The target was an ABM domain-containing protein.

Target sequence: MIARIWKGRTKPEHFEEYSQFMRDRAIPDYKSTEGFVKLTFLRRRDEDFAYFELITFWQNMEVIKNFAGDDHDKAKYYPEDKKYLIDFPKEVRHFEVFANERLD

Starting nanobody, numbered sequentially along the chain: QLQLVESGGGLVQPGGSLRLSCEASGFTVSSNDMYWYRQAPGKQRELVAFIFRGGYINYADSVKGRFTISRDNAKNTVYLQMNSLRPEDTAIYYCVTAELRGSDLVEYWGKGTPVTVSS

All structures and binding outcomes described here were computed, not measured.

## Mutant 1

Two replacements were made in the starting binder, the initial reference: D to S at position 33 in CDR1 and Y to D at position 56 in CDR2. D33 had grazed target K76, while Y56 had rested on target S32 and T33 and hydrogen-bonded to their backbone. The mutant was predicted to be a far worse binder than the reference. It could not be placed reliably on the target. Losing the ring's packing may have contributed, but neither replacement was tested alone.

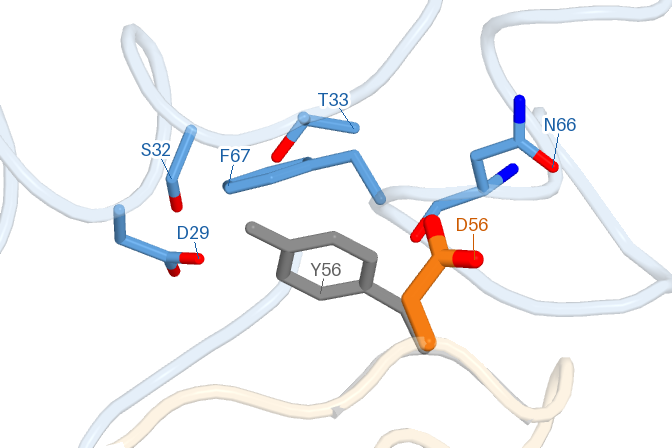
Y to D at position 56, laid onto the reference pose, with the old side chain gray, the new one orange, and target D29, S32, T33 and N66 blue. The close-ups each come from a single predicted structure, whose polar contacts are dashed; the text counts only contacts that most of the models share.

## Mutant 2

The replacement was Y to H at position 56, where tyrosine had lain against target S32 and T33. This change increased the binder's predicted affinity, and the mutant became the reference. Histidine kept that packing and exchanged the backbone hydrogen bonds for one to the S32 side chain. A compact, polar ring probably suited these small hydroxyl-bearing residues.

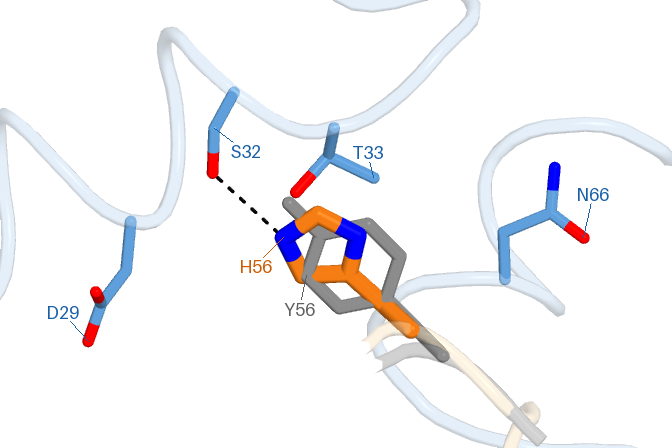
Y to H at position 56, beside target D29, S32, T33 and N66.

## Mutant 3

G to S at position 54 in CDR2 accompanied L to E at position 105 in CDR3. G54 had skimmed target K65, N66 and G69. L105 had packed against target Y77, D81, K82 and F88, with a backbone hydrogen bond to K82. The computed effect was to weaken binding greatly. No dependable bound structure emerged. A carboxylate plausibly fitted badly against two aromatic rings, though the serine may also have mattered.

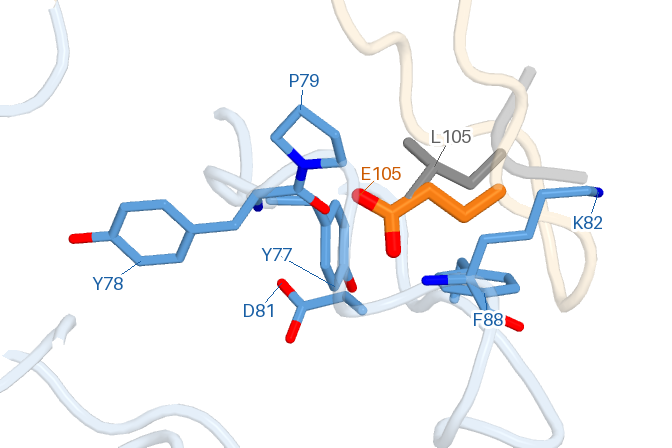
L to E at position 105, laid onto the reference pose near target Y77, D81, K82 and F88.

## Mutant 4

CDR2 received R to W at position 53 and G to Q at position 55. R53 had touched target A68 and G69, and G55 had just reached target N66. Relative to the reference, the pair made a much poorer binder in the model. W53 lay on target G69 and D70, Q55 added nothing, and the binder's L105 lost target D81. The added bulk may have shifted the binder's seating.

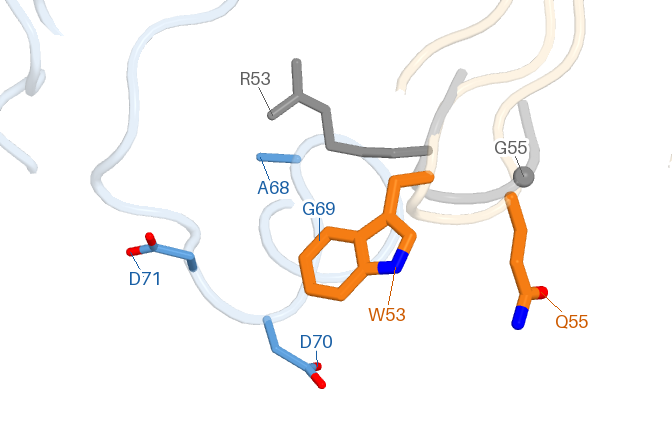
R to W at position 53 and G to Q at position 55, near target A68, G69, D70 and D71.

## Mutant 5

This mutant combined G to Y at position 54 with G to T at position 55. Both glycines had made only glancing contact around target N66. It was a worse predicted binder than the reference. Y54 met target G69 and hydrogen-bonded to D70. Elsewhere, binder Y37 gained target P79, but binder F52 lost target Y78. The loop may have needed glycine's flexibility more than extra contacts.

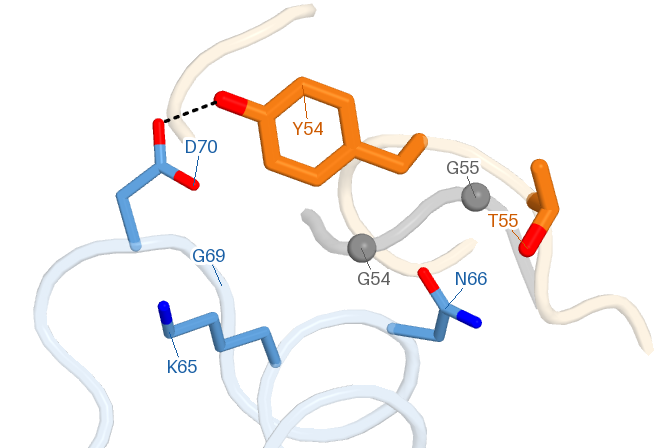
G to Y at position 54 and G to T at position 55, near target K65, N66, G69 and D70.

## Mutant 6

G to H at position 54 altered only the glycine beside target K65, N66 and G69. The change decreased modelled affinity. H54 leaned on target G69, and gains elsewhere included a salt bridge from binder R53 to target D71. However, binder Y37 and H56 lost hydrogen bonds to target R25 and S32, respectively, and binder F52 left target Y78. Making room for a side chain apparently disturbed the wider interface.

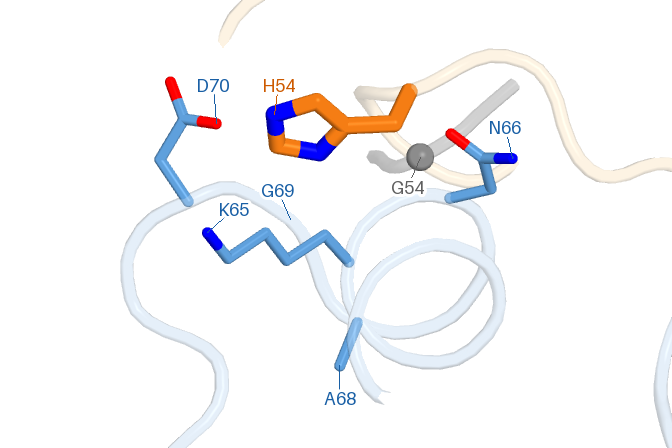
G to H at position 54, beside target K65, N66 and G69.

## Mutant 7

The replacements were Y to W at position 35 in CDR1 and N to R at position 58 in CDR2. Y35 had covered target Y78 and P79, and N58 had hydrogen-bonded to target S32. Their predicted effect was to strengthen binding, and both entered the reference. W35 kept the same partners, while R58 lay along target P28 and D29, forming a salt bridge with the latter. The broader ring, the charge pair or both could have helped.

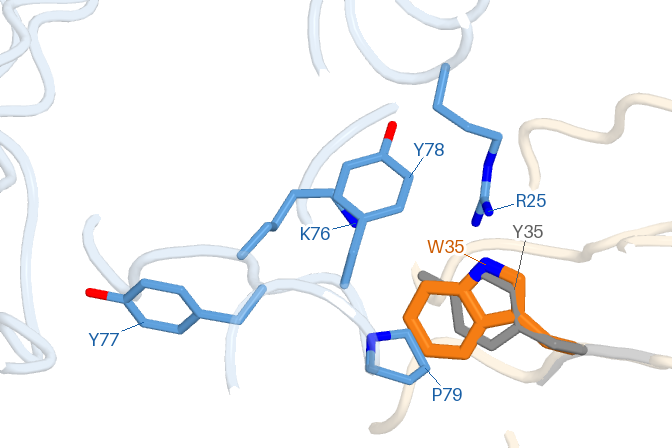
Y to W at position 35, beside target Y77, Y78 and P79.

## Mutant 8

L to W at position 100 changed a CDR3 residue that had nestled among target Y77, F88 and K90. Compared with the reference, this made a far poorer predicted binder. No bound arrangement was modelled with confidence. Since both side chains are hydrophobic, the likely difficulty was fitting a large, rigid indole into a space suited to leucine.

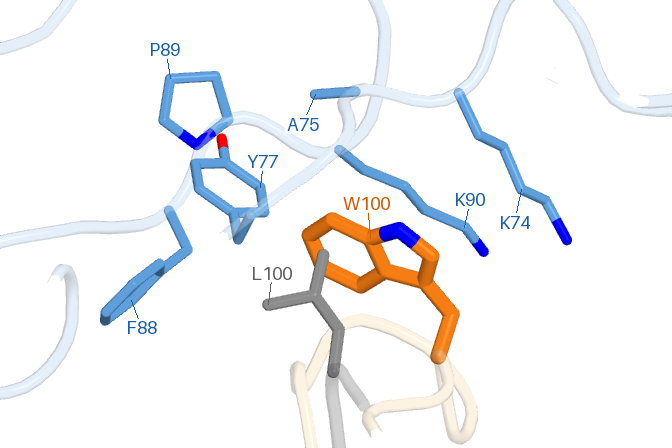
L to W at position 100, near target Y77, F88, P89 and K90.

## Mutant 9

H to S at position 56 was paired with D to W at position 104 in CDR3. H56 had hydrogen-bonded to target S32, T33 and the D29 backbone, while D104 had formed a salt bridge with target K82. The mutant was expected to bind worse than the reference. Both new residues scarcely reached the target. Binder F52 also lost target Y78, and binder L105 lost its backbone bond to K82. Either set of missing polar contacts could have been responsible.

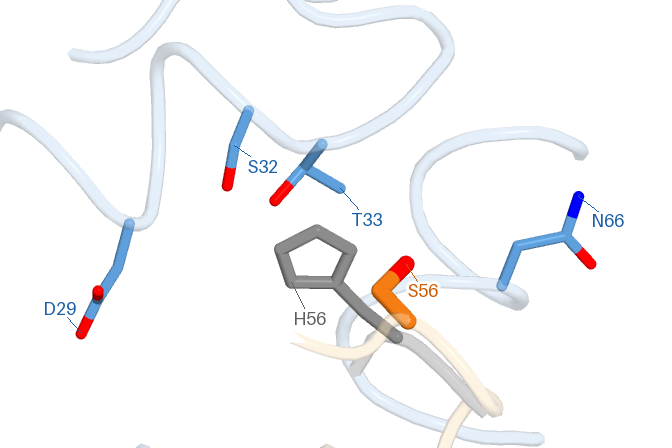
H to S at position 56, near target D29, S32, T33 and N66.

## Mutant 10

R to Y at position 58 removed the arginine that had touched target P28 and paired with the charge of D29. The change lowered computed affinity. Tyrosine only brushed target D29 and S32. A bulky neutral ring with little to rest on was probably a poor exchange beside this acidic stretch of helix.

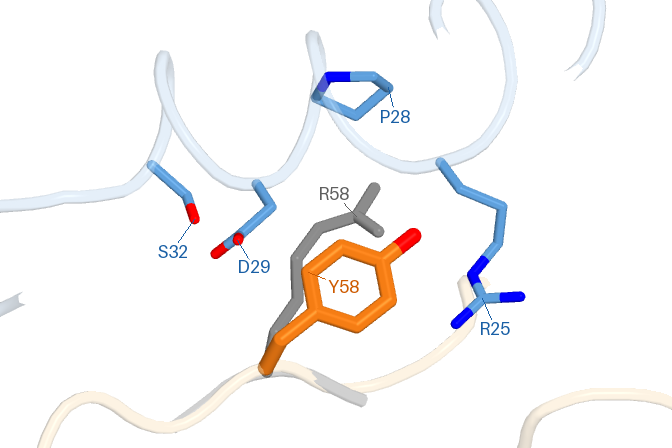
R to Y at position 58, near target R25, P28, D29 and S32.

## Mutant 11

T to S at position 28 altered a CDR1 residue with no lasting target contact. Its predicted effect was to leave binding about as it was, and the reference was retained. Serine likewise stayed clear of the target, so the missing methyl group presumably mattered little.

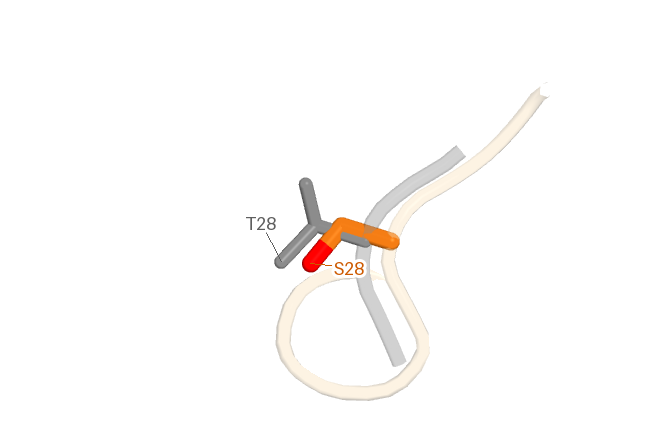
T to S at position 28, with no target residue near enough to draw.

## Mutant 12

R to I at position 53 came with R to G at position 58. R53 had lain on target A68 and G69, close to the like charge of target K76. R58 had contacted target P28 and bridged to D29. Relative to the reference, the pair made a better predicted binder and was carried forward. I53 touched G69, G58 made no stable contact, and binder F52 lost its packing on K76. Relief of charge repulsion may have outweighed these losses, although the two contributions were not separated.

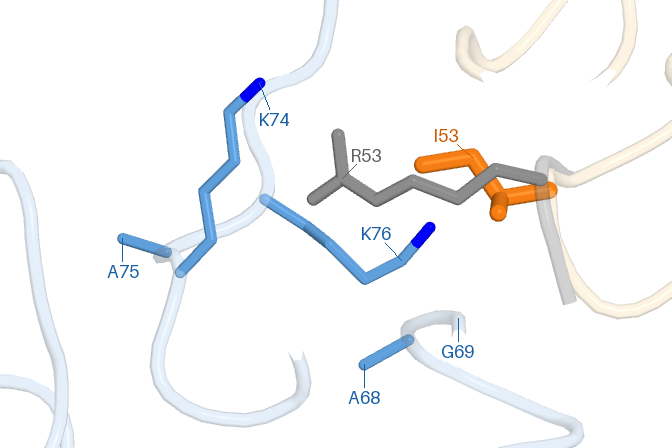
R to I at position 53, near target A68, G69 and K76.

## Mutant 13

W to Y at position 35 and H to Y at position 56 restored two starting residues. W35 had covered target Y78 and P79, and H56 had hydrogen-bonded to target D29, S32 and T33. In the model, this was a worse binder than the reference. Y35 kept the same partners, while Y56 moved onto target T33, E34, N66 and F67, bonding to the E34 backbone. Losing histidine's hydrogen bonds was a plausible cause, consistent with mutant 2, but the smaller ring at 35 may have contributed.

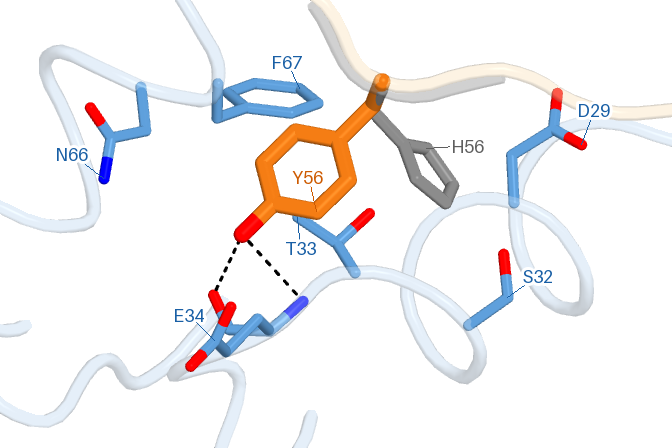
H to Y at position 56, beside target S32, T33, E34, N66 and F67.

## Mutant 14

G to E at position 54 put a charge where glycine had lightly touched target K65, N66, F67 and G69. The replacement reduced predicted affinity. E54 packed on N66 and F67 and formed a salt bridge with target K76, but binder H56 lost its bond to the target D29 backbone. Even a complementary charge apparently could not repay the cost of replacing this glycine.

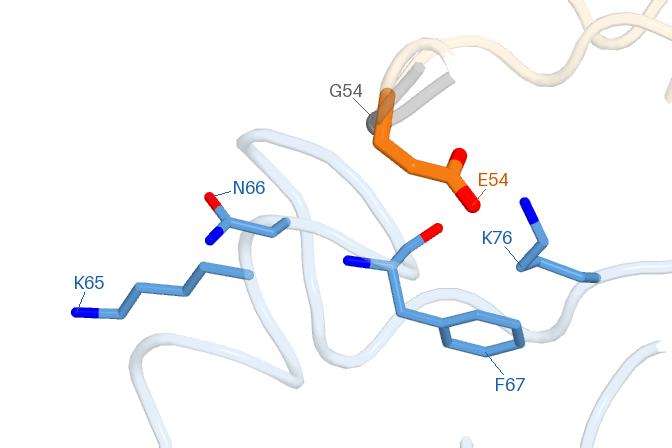
G to E at position 54, beside target K65, N66, F67 and K76.

## Mutant 15

The replacements were D to E at position 33 and D to V at position 104. These aspartates had formed salt bridges with target K76 and K82, respectively. The modelled effect was to weaken binding. E33 preserved its bridge, whereas V104 made no persistent contact and binder L105 lost its backbone bond to K82. The parallel with mutant 9 suggested that D104 steadied this part of CDR3, though neither mutant isolated it.

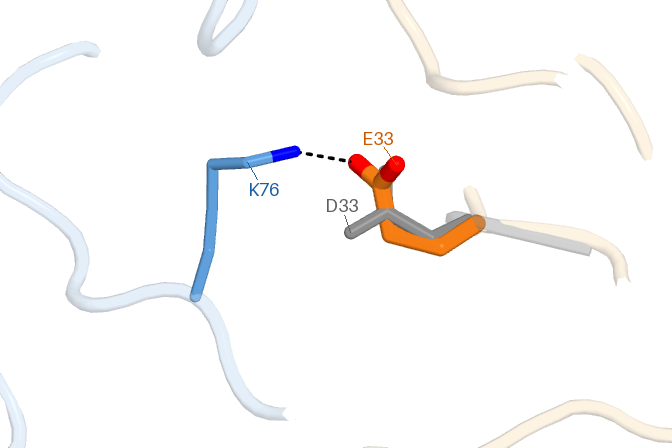
D to E at position 33, beside target K76.

## Mutant 16

I to N at position 53 was combined with L to N at position 105. I53 had touched target G69, and L105 had sat among target Y77, D81, K82 and F88. Against the reference, the pair made a much poorer predicted binder. N53 hydrogen-bonded to target K76. N105 kept the backbone bond to K82 but packed only on F88. Binder V96 and A98 also left target P79, and binder Y37 lost its bond to target R25. Removing a hydrophobic anchor at 105 may have loosened CDR3, although N53 could have shared the blame.

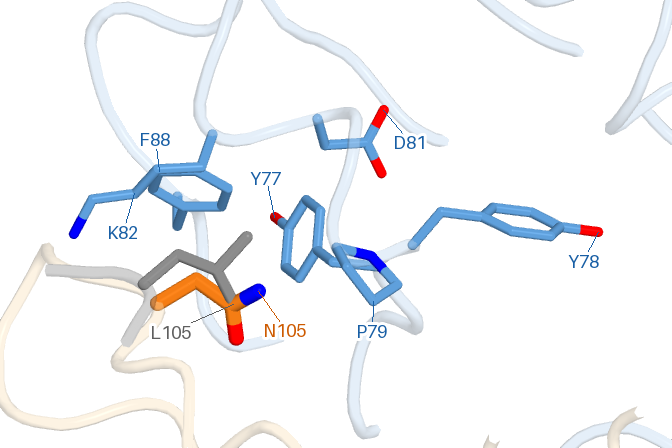
L to N at position 105, near target Y77, D81, K82 and F88.

## Mutant 17

A to V at position 98 enlarged a CDR3 residue that had rested on target P79. The change raised predicted affinity, and the mutant became the reference. Valine kept P79 and also reached target Y77, although binder I53 lost target G69. The two added methyl groups probably filled spare room against the target loop.

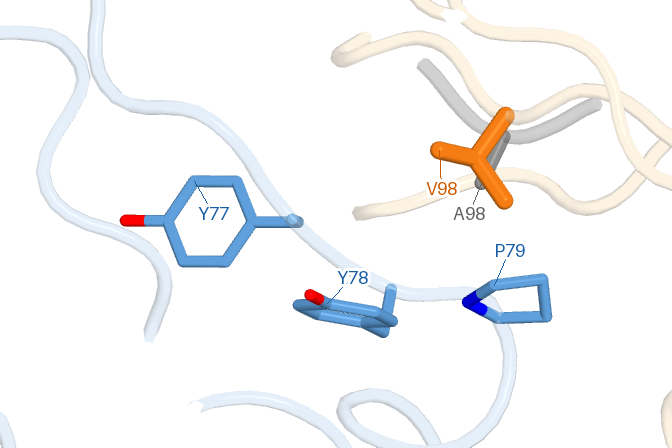
A to V at position 98, beside target Y77, Y78 and P79.

## Mutant 18

W to I at position 35 removed the ring that had spanned target Y78 and P79. Its computed effect was to weaken binding sharply. I35 reached only P79, and binder L100 lost target Y77. New contacts, from binder F52 to target D29 and F67 and from binder V98 to Y78, did not compensate. The site seemed to need a broad aromatic face, beyond hydrophobicity alone.

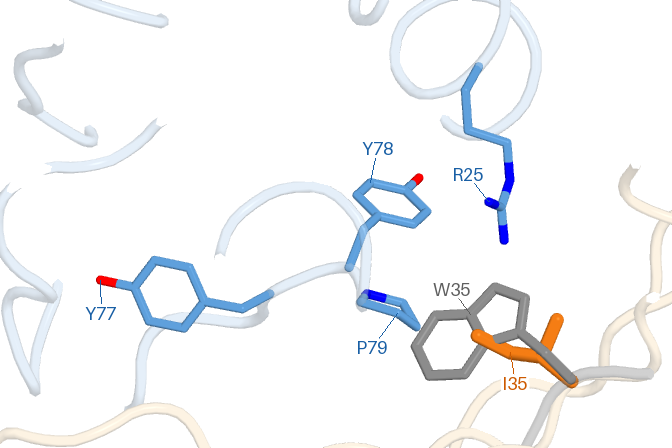
W to I at position 35, near target R25, Y77, Y78 and P79.

## The resulting design

Mutant 17 was the best overall and was predicted to bind far better than the start. It carried five replacements, giving W35, I53, H56, G58 and V98.

Final sequence: QLQLVESGGGLVQPGGSLRLSCEASGFTVSSNDMWWYRQAPGKQRELVAFIFIGGHIGYADSVKGRFTISRDNAKNTVYLQMNSLRPEDTAIYYCVTVELRGSDLVEYWGKGTPVTVSS

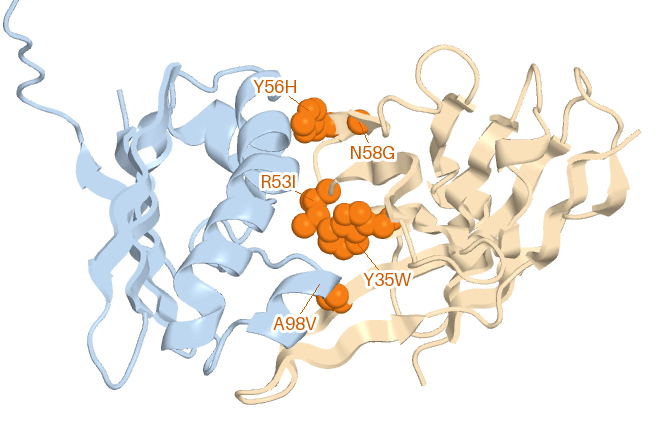
The final complex, with the target pale blue, the binder pale orange and side chains differing from the start as orange spheres.

## What the target favored

The predictions favored closely fitted hydrophobic groups around target Y77, Y78, P79 and F88: a broad aromatic at binder position 35, valine at 98, and leucines at 100 and 105. Polar contacts bordered this patch. Binder D33 and D104 paired with target K76 and K82, while the binder's framework Y37, never itself varied, hydrogen-bonded to target R25 and E80.

In the binder's CDR2, they favored histidine at 56, against target S32 and T33, and glycine at 54, whose backbone bonded to that of target N66 in the final complex. Isoleucine at 53 and glycine at 58 were supported only as a pair.

The predictions argued against a side chain at binder position 54, tryptophan at 100, isoleucine at 35 and tyrosine at 58. Less directly, the double mutants argued against a polar or charged residue at 105, loss of the acid at 104, and added bulk at 53 and 55. New contacts tended to be a poor bargain when they displaced established ones.